# Shaping a nanobody against bacterial arsenate reductase

The target was a bacterial arsenate reductase, possibly one domain of it: MRVGEEVSAGKVKIGAEEALELARSVSKILVARGKKLVEFDMRRSPPPDDELLGLILGRSGTLRAPAIRTGKTLLVGFNEEAYRRVFG

The starting nanobody was: QVQLVESGGGMVQPGGSLRLSCAASGFTFSDSFMSWVRRAPGKGPEWVSTIGLDSDDTYYADSVKGRFTISRDNAKNTLYLQMNSLKPEDTALYYCARLPTPLSPDDGGPHWGQGTQVTVSS

Modelled complex:
């Protein structure tokens, strides 16, 4: 059994510590707030950890769904413009 | 090596339906978000729909919502797009795309297939 397969099948929850590690591994984060996007430049002006966590974690304290990573960009939450940007 | 092969395109009149398929290999299909993207003549890529790891985790562009249905069959490693009430503006080359999860972020972006042509005209 491959590690990736087991993790995906179990709907893995990403807590605050893991979410920060993931955020530090990318250069840009796009966070959905309804139809608006909040963008963070993690290379030049990373926000304070508490501000970032307040936007990317849900009420359960885990990374908001859906979440995808493409290249050095992390998308948190669904937003049509963000998905159009990733593919456009 | 990731391979994505789209099929099911063709010529259809306005109001008609088509079902697209995407056969996937070279990766663990059930661990990947999958998307449909289209390119109309003379235009850039346009995101159409995404499905997450659960079949109920679906997302659609406003222009296709209510007319298109994305689905997946993990046992067959196959992604589907049911397209109903087709319009001339749906004419495009349709691609499926694989997106890695945040826990497996080891590539530079989406992987694409060759595309299947959909033409909607009278």
């Amino acid at each position: 059994m491959r590690v990736g397969e087991e993790v995906s099948a179990g709907k893995v929850k990403i807590g605050a510590e893991e979410a920060l590690e993931l955020a530090r591994s990318v250069s840009k984060i796009l966070v959905a707030r309804g139809k608006k996007l909040v963008e963070f430049d993690m290379r030049r002006s990373p926000p304070p950890d508490d501000e970032l966590l307040g936007l990317i974690l849900g009420r359960s304290g885990t990374l908001r769904a859906p979440a995808i990573r493409t290249g050095k960009t992390l998308l948190v939450g669904f937003n049509e413009e963000a998905y159009r940007r990733v593919f456009g | 090596q990731v391979q994505l092969v789209e099929s099911g395109g063709g010529m259809v009149q306005p109001g008609g339906s088509l079902r697209l398929s995407c056969a996937a290999s070279g990766f663990t299909f059930s661990d990947s978000f999958m998307s449909w993207v289209r390119r109309a003549p003379g235009k850039g890529p346009e995101w159409v729909s995404t499905i997450g790891l659960d079949s109920d985790d679906t997302y659609y562009a406003d222009s296709v919502k209510g007319r298109f249905t994305i689905s997946r069959d993990n046992a067959k490693n196959t992604l589907y797009l049911q397209m109903n009430s087709l319009k001339p503006e749906d004419t495009a080359l349709y691609y499926c795309a694989r997106l890695p999860t945040p826990l497996s972020p080891d590539d530079g972006g989406p992987h694409w297939g060759q595309g299947t042509q959909v033409t909607v005209s009278s």

The site combined a hydrophobic patch around target Phe78, Tyr83 and Phe87 with a strand carrying target Ala67, Ile68 and Arg69. The nanobody framework covered much of the patch, and its third binding loop, CDR3, reached the strand. All structures were modeled, and every verdict on binding was a prediction from those models, not a measurement.

Numbering is sequential along each chain and follows no antibody scheme. Residues belong to the nanobody unless marked as the target's. Each round mutated the template, the best design so far.

## The binding loops

Round 1 introduced L53P/S104G at two positions without steady target contact. Predicted affinity was essentially unchanged, and the template stayed. Pro53 met target Lys11, Pro100 met target Ile68, and Gly104 made a backbone hydrogen bond to target Arg69, which Pro105 no longer touched.

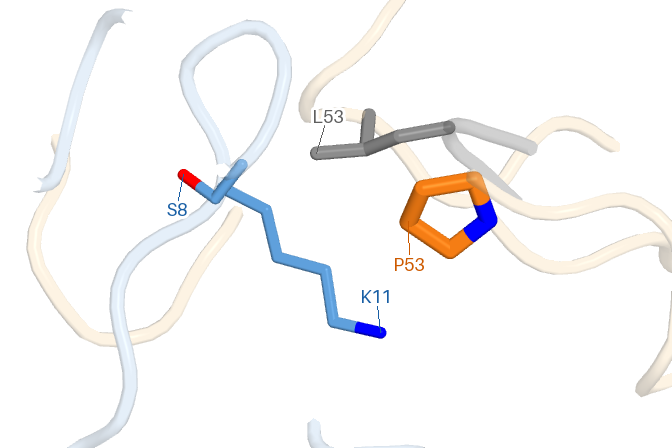
L53P near target Ser8 and Lys11, with the old side chain gray, the new one orange and target residues blue. Only one of the repeated predictions is pictured each time, with dashes for its possible hydrogen bonds; the text goes by what most predictions agree on, which may be fewer bonds.

Round 2 tried D31K/A97N/D107H. Asp31 had no steady partner, while Ala97 grazed target Phe87 and Asp107 grazed target Gly71. The variant ranked far worse. It could not be placed reliably on the target, so no contacts explained the loss.

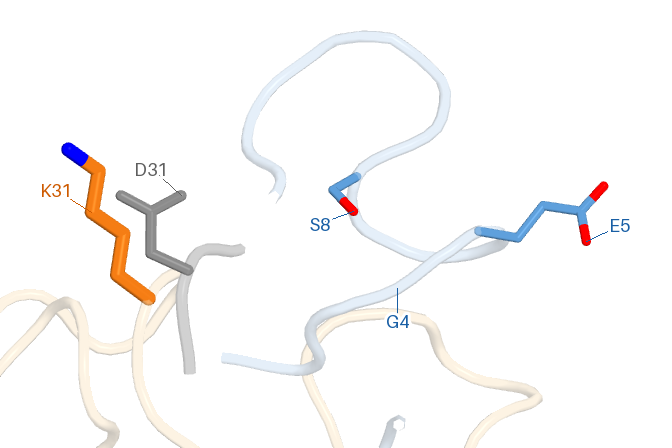
D31K near target Gly4, Glu5 and Ser8.

Round 3 combined F33I/L53P, replacing a ring that lay against target Pro66 and a leucine with no lasting contact. The pair was predicted to bind more tightly and became the template. Ile33 brushed target Ala67 and Ile68, Pro53 rested against target Gly10 and Lys11, and Asp54 lost its salt bridge to that lysine. Since L53P had brought no gain alongside S104G, F33I seemed the likelier contributor, though it was not isolated.

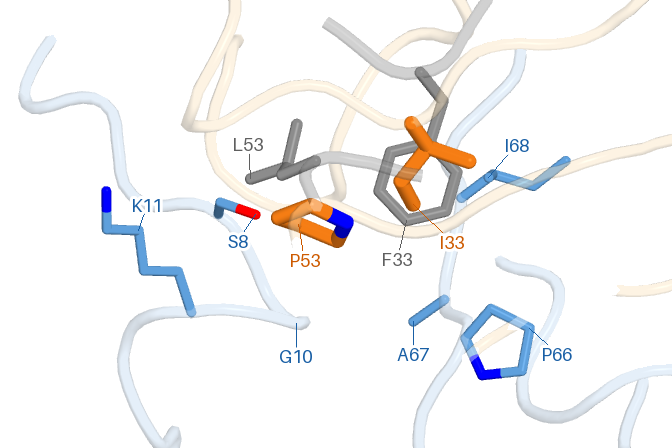
F33I/L53P with target Gly10, Lys11, Pro66, Ala67 and Ile68.

## Around target Phe87

In round 4, P110I replaced a CDR3 proline that contacted target Phe87. Predicted affinity increased, and the mutation was kept. Ile110 held the same partner and Pro102 gained target Leu63, although a salt bridge between Glu46 and target Arg84 disappeared. The branched side chain may have covered the aromatic ring better, or removing proline may have let the loop settle.

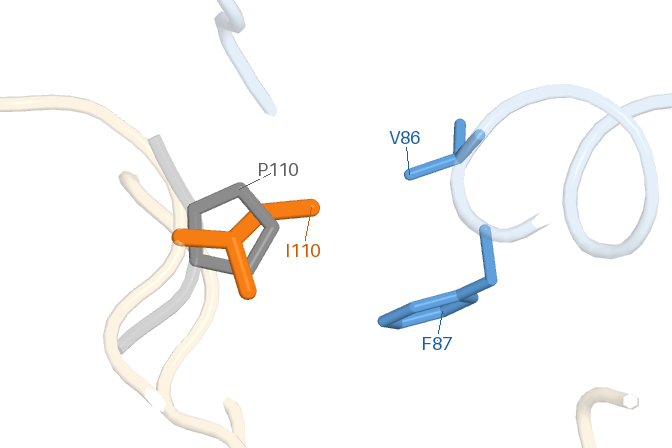
P110I beside target Val86 and Phe87.

Round 5 made D31T/A97N/I110L. Asp31 had lightly touched target Gly10; Ala97 had skimmed target Phe87, and Ile110 had leaned on it. The result was far inferior by the score. Thr31 and Asn97 engaged their partners more fully, Leu110 kept its contact and Leu103 gained target Val12. However, Trp112 lost target Phe87, and Pro102 lost target Leu63 and Leu74. A polar asparagine crowding a hydrophobic cluster would fit both this result and round 2, but other mutations accompanied it each time.

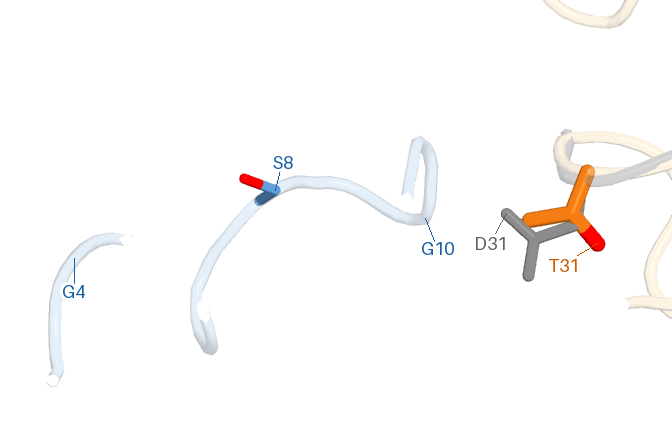
D31T near target Gly4, Ser8 and Gly10.

## Along the target strand

Round 6 introduced G52F/P100S/P105D. Gly52 and Pro105 lacked steady contacts, whereas Pro100 lay against target Arg69 and Thr70 and shared a main-chain hydrogen bond with the arginine. This design ranked better and became the template. Phe52 covered target Pro66 and Ile68, Ser100 preserved the hydrogen bond, and Asp105 only grazed target Arg69. That arginine gained backbone hydrogen bonds from Pro102 and Asp106, plus a salt bridge with Asp106. Both added nonpolar burial and a more adaptable CDR3 were plausible causes, and their shares could not be separated.

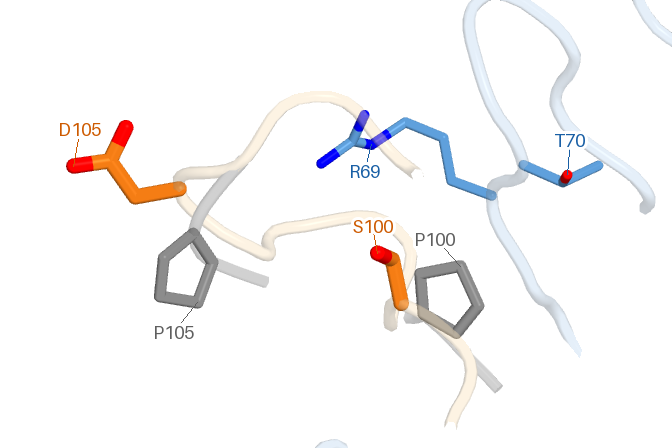
P100S/P105D beside target Arg69 and Thr70.

Round 7 tested L99Y alone, at a leucine nestled against target Ile68 and Phe87. Predicted affinity decreased sharply, and no dependable binding arrangement emerged. Tyrosine was probably too bulky or too polar for the space between these hydrophobic residues.

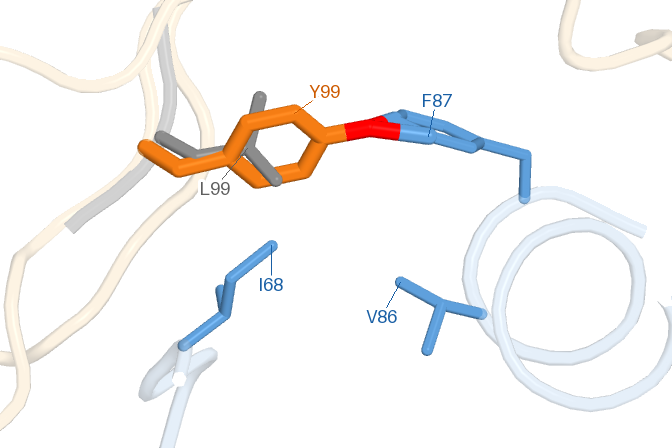
L99Y with target Ile68, Val86 and Phe87.

Round 8 made T101E/P102L/I110L. Thr101 had brushed target Arg69, and Ile110 had contacted target Phe87. Pro102 had sat among target Leu22, Leu63, Ala67, Ile68 and Leu74, with a backbone hydrogen bond to target Arg69. The combination was expected to hurt greatly and gave no trustworthy complex. Losing the compact, rigid proline from its pocket was a plausible cause, although I110L had also appeared in the unfavorable round 5.

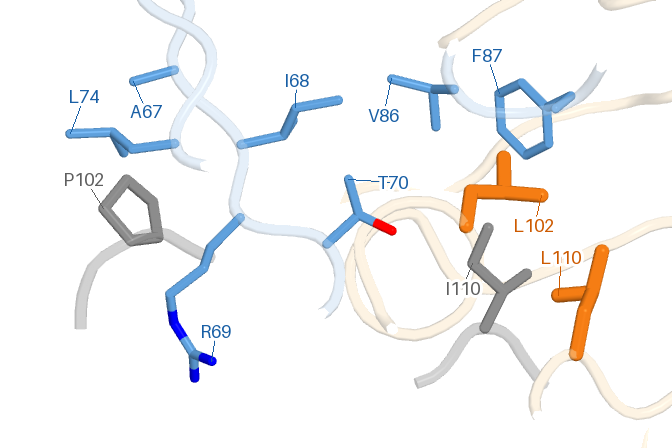
P102L/I110L laid onto the template's pose, with target Ala67, Ile68, Arg69, Leu74 and Phe87.

In round 9, I33V shortened a side chain that rested on target Ile68. The variant ranked about the same, and Ile33 was retained. Valine made only glancing contact with the same residue, suggesting that the extra carbon mattered little.

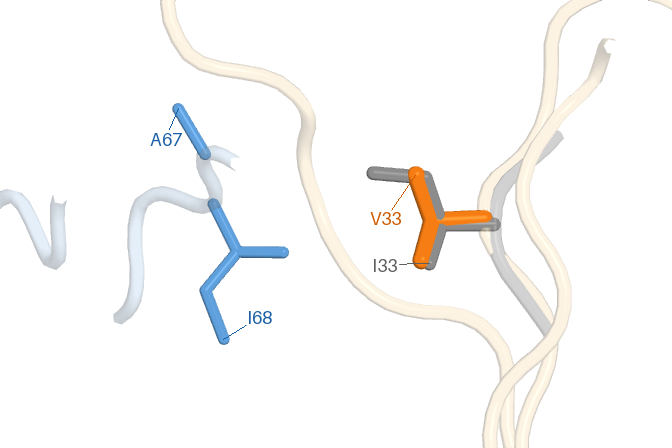
I33V beside target Ala67 and Ile68.

Round 10 paired P102W/G108T, changing the pocket proline and a glycine whose backbone hydrogen-bonded to that of target Gly71. The variant was predicted to bind much more weakly. The nanobody shifted, leaving Trp102 against target Gly4 and Val7 and Thr108 without a steady partner. Ile33, Ser100 and Leu103 lost their respective contacts with target Ile68, Arg69 and Ile14. Tryptophan may have overfilled the pocket, or threonine may have disfavored a backbone shape open to glycine.

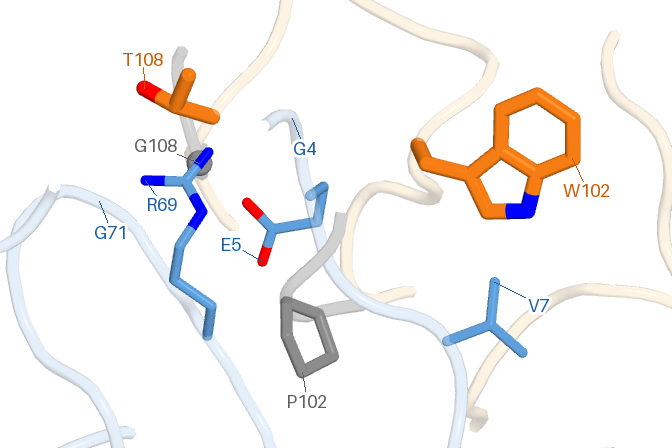
P102W/G108T with the template laid onto the variant's pose, showing target Gly4, Val7, Arg69 and Gly71.

## CDR1 and CDR3 across the site

Round 11 tried I33V/I110P, at isoleucines contacting target Ile68 and Phe87, respectively. It ranked far worse. Val33 still reached target Ile68, but Pro110 lost the aromatic ring and merely skimmed target Thr70. Because I33V alone had been neutral, the restored proline was the likely cause, in agreement with round 4.

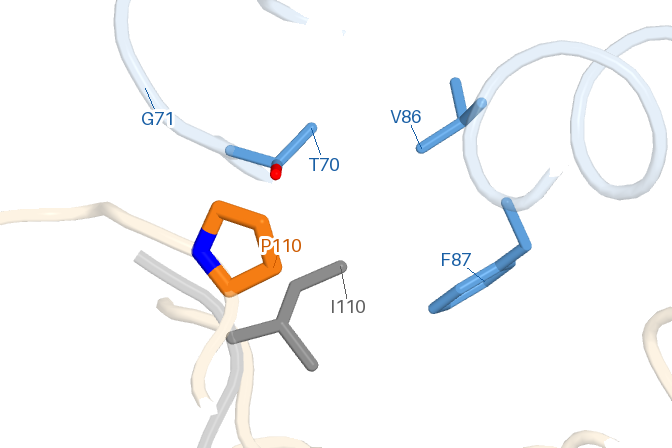
I110P with target Thr70, Gly71, Val86 and Phe87.

Round 12 enlarged two serines through S35L/S100F. Ser35 had adjoined target Phe87, and Ser100 had paired with the backbone of target Arg69. Predicted affinity decreased greatly, and the nanobody's placement became uncertain. Crowding at either position was possible, but no contacts were available to confirm it.

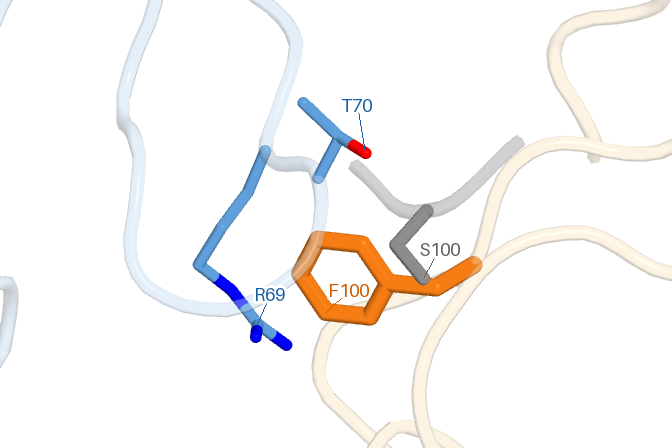
S100F laid onto the template's pose, beside target Arg69 and Thr70.

In round 13, D106E lengthened the aspartate that held target Arg69 by a salt bridge and a backbone hydrogen bond. The change was expected to hurt. Glu106 kept the hydrogen bond but lost the salt bridge. Since the charge was unchanged, the added methylene probably moved the carboxylate out of position.

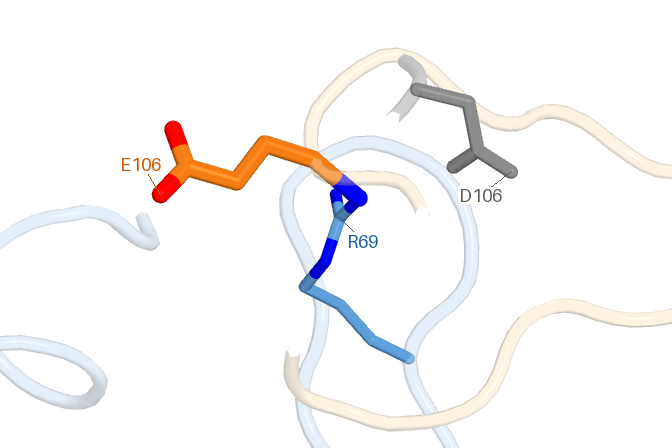
D106E beside target Arg69, with the template laid onto the variant's pose.

## The rim and its neighbors

Round 14 reversed a charge with D31K, where aspartate had no steady contact. Predicted affinity hardly moved, and the template stayed. Lysine found no partner either. This pointed toward A97N or D107H as the trouble in round 2, although that round used an earlier template.

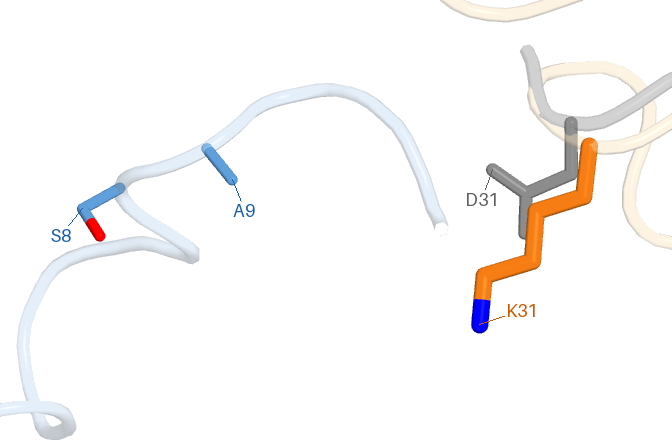
D31K near target Ser8 and Ala9.

Round 15 made D31W/I33M, changing the same free aspartate and the isoleucine beside target Ile68. By the score, the variant was greatly inferior. Trp31 reached target Gly4 and Met33 still met target Ile68, so the contacts did not explain the decline.

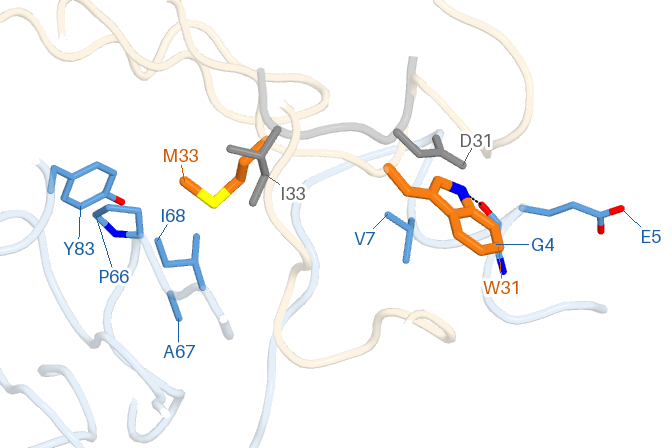
D31W/I33M with target Gly4, Val7, Pro66, Ile68 and Tyr83.

Round 16 combined P53Y/L99Y. Pro53 had just reached target Ala9, and Leu99 had bridged target Ile68 and Phe87. This variant was predicted to bind far more weakly and had no reliable placement. L99Y alone had done likewise, so the effect of Tyr53 remained unknown.

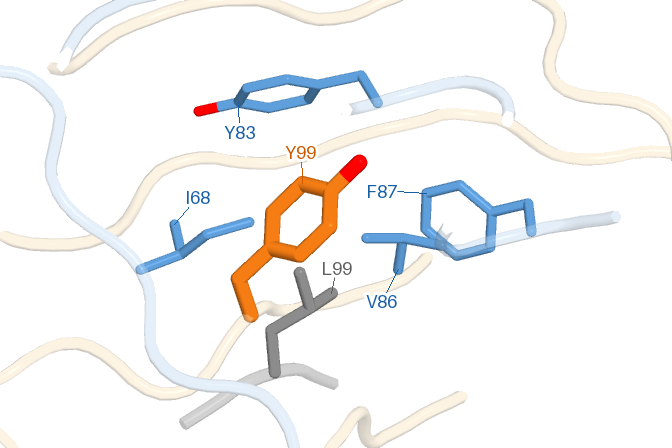
L99Y with target Ile68, Tyr83, Val86 and Phe87.

## The whole interface

The best design was the template from round 6, which carried F33I/G52F/L53P/P100S/P105D/P110I and ranked far better than the start.

Its sequence was: QVQLVESGGGMVQPGGSLRLSCAASGFTFSDSIMSWVRRAPGKGPEWVSTIFPDSDDTYYADSVKGRFTISRDNAKNTLYLQMNSLKPEDTALYYCARLSTPLSDDDGGIHWGQGTQVTVSS

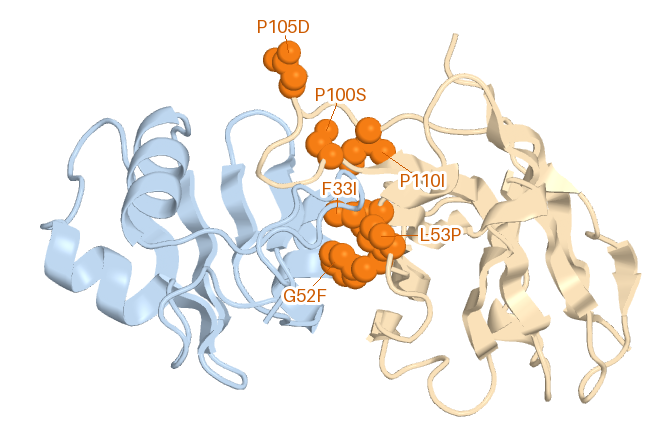
The final complex, with the target pale blue, the nanobody pale orange and side chains that differ from the start as orange spheres.

The predictions favored a close, largely hydrophobic enclosure of target Phe87 by Ser35, Val37, Trp47, Leu99, Ile110 and Trp112. The clearest preferences were leucine over tyrosine at 99 and isoleucine over proline at 110. Nearby, isoleucine or valine served at 33, and the best model placed aromatic Phe52 over target Pro66 and Ile68 and compact Pro102 in the leucine-lined pocket. Its polar contacts included backbone pairing from Ser100 and Gly108 and a short acidic side chain, Asp106, against target Arg69.

The predictions argued against tyrosine at 99, proline at 110 and glutamate at 106. Less certainly, because these mutations came in combinations, they also disfavored asparagine at 97, leucine at 110, the D31W/I33M pair, and larger side chains at 35, 100, 102 and 108.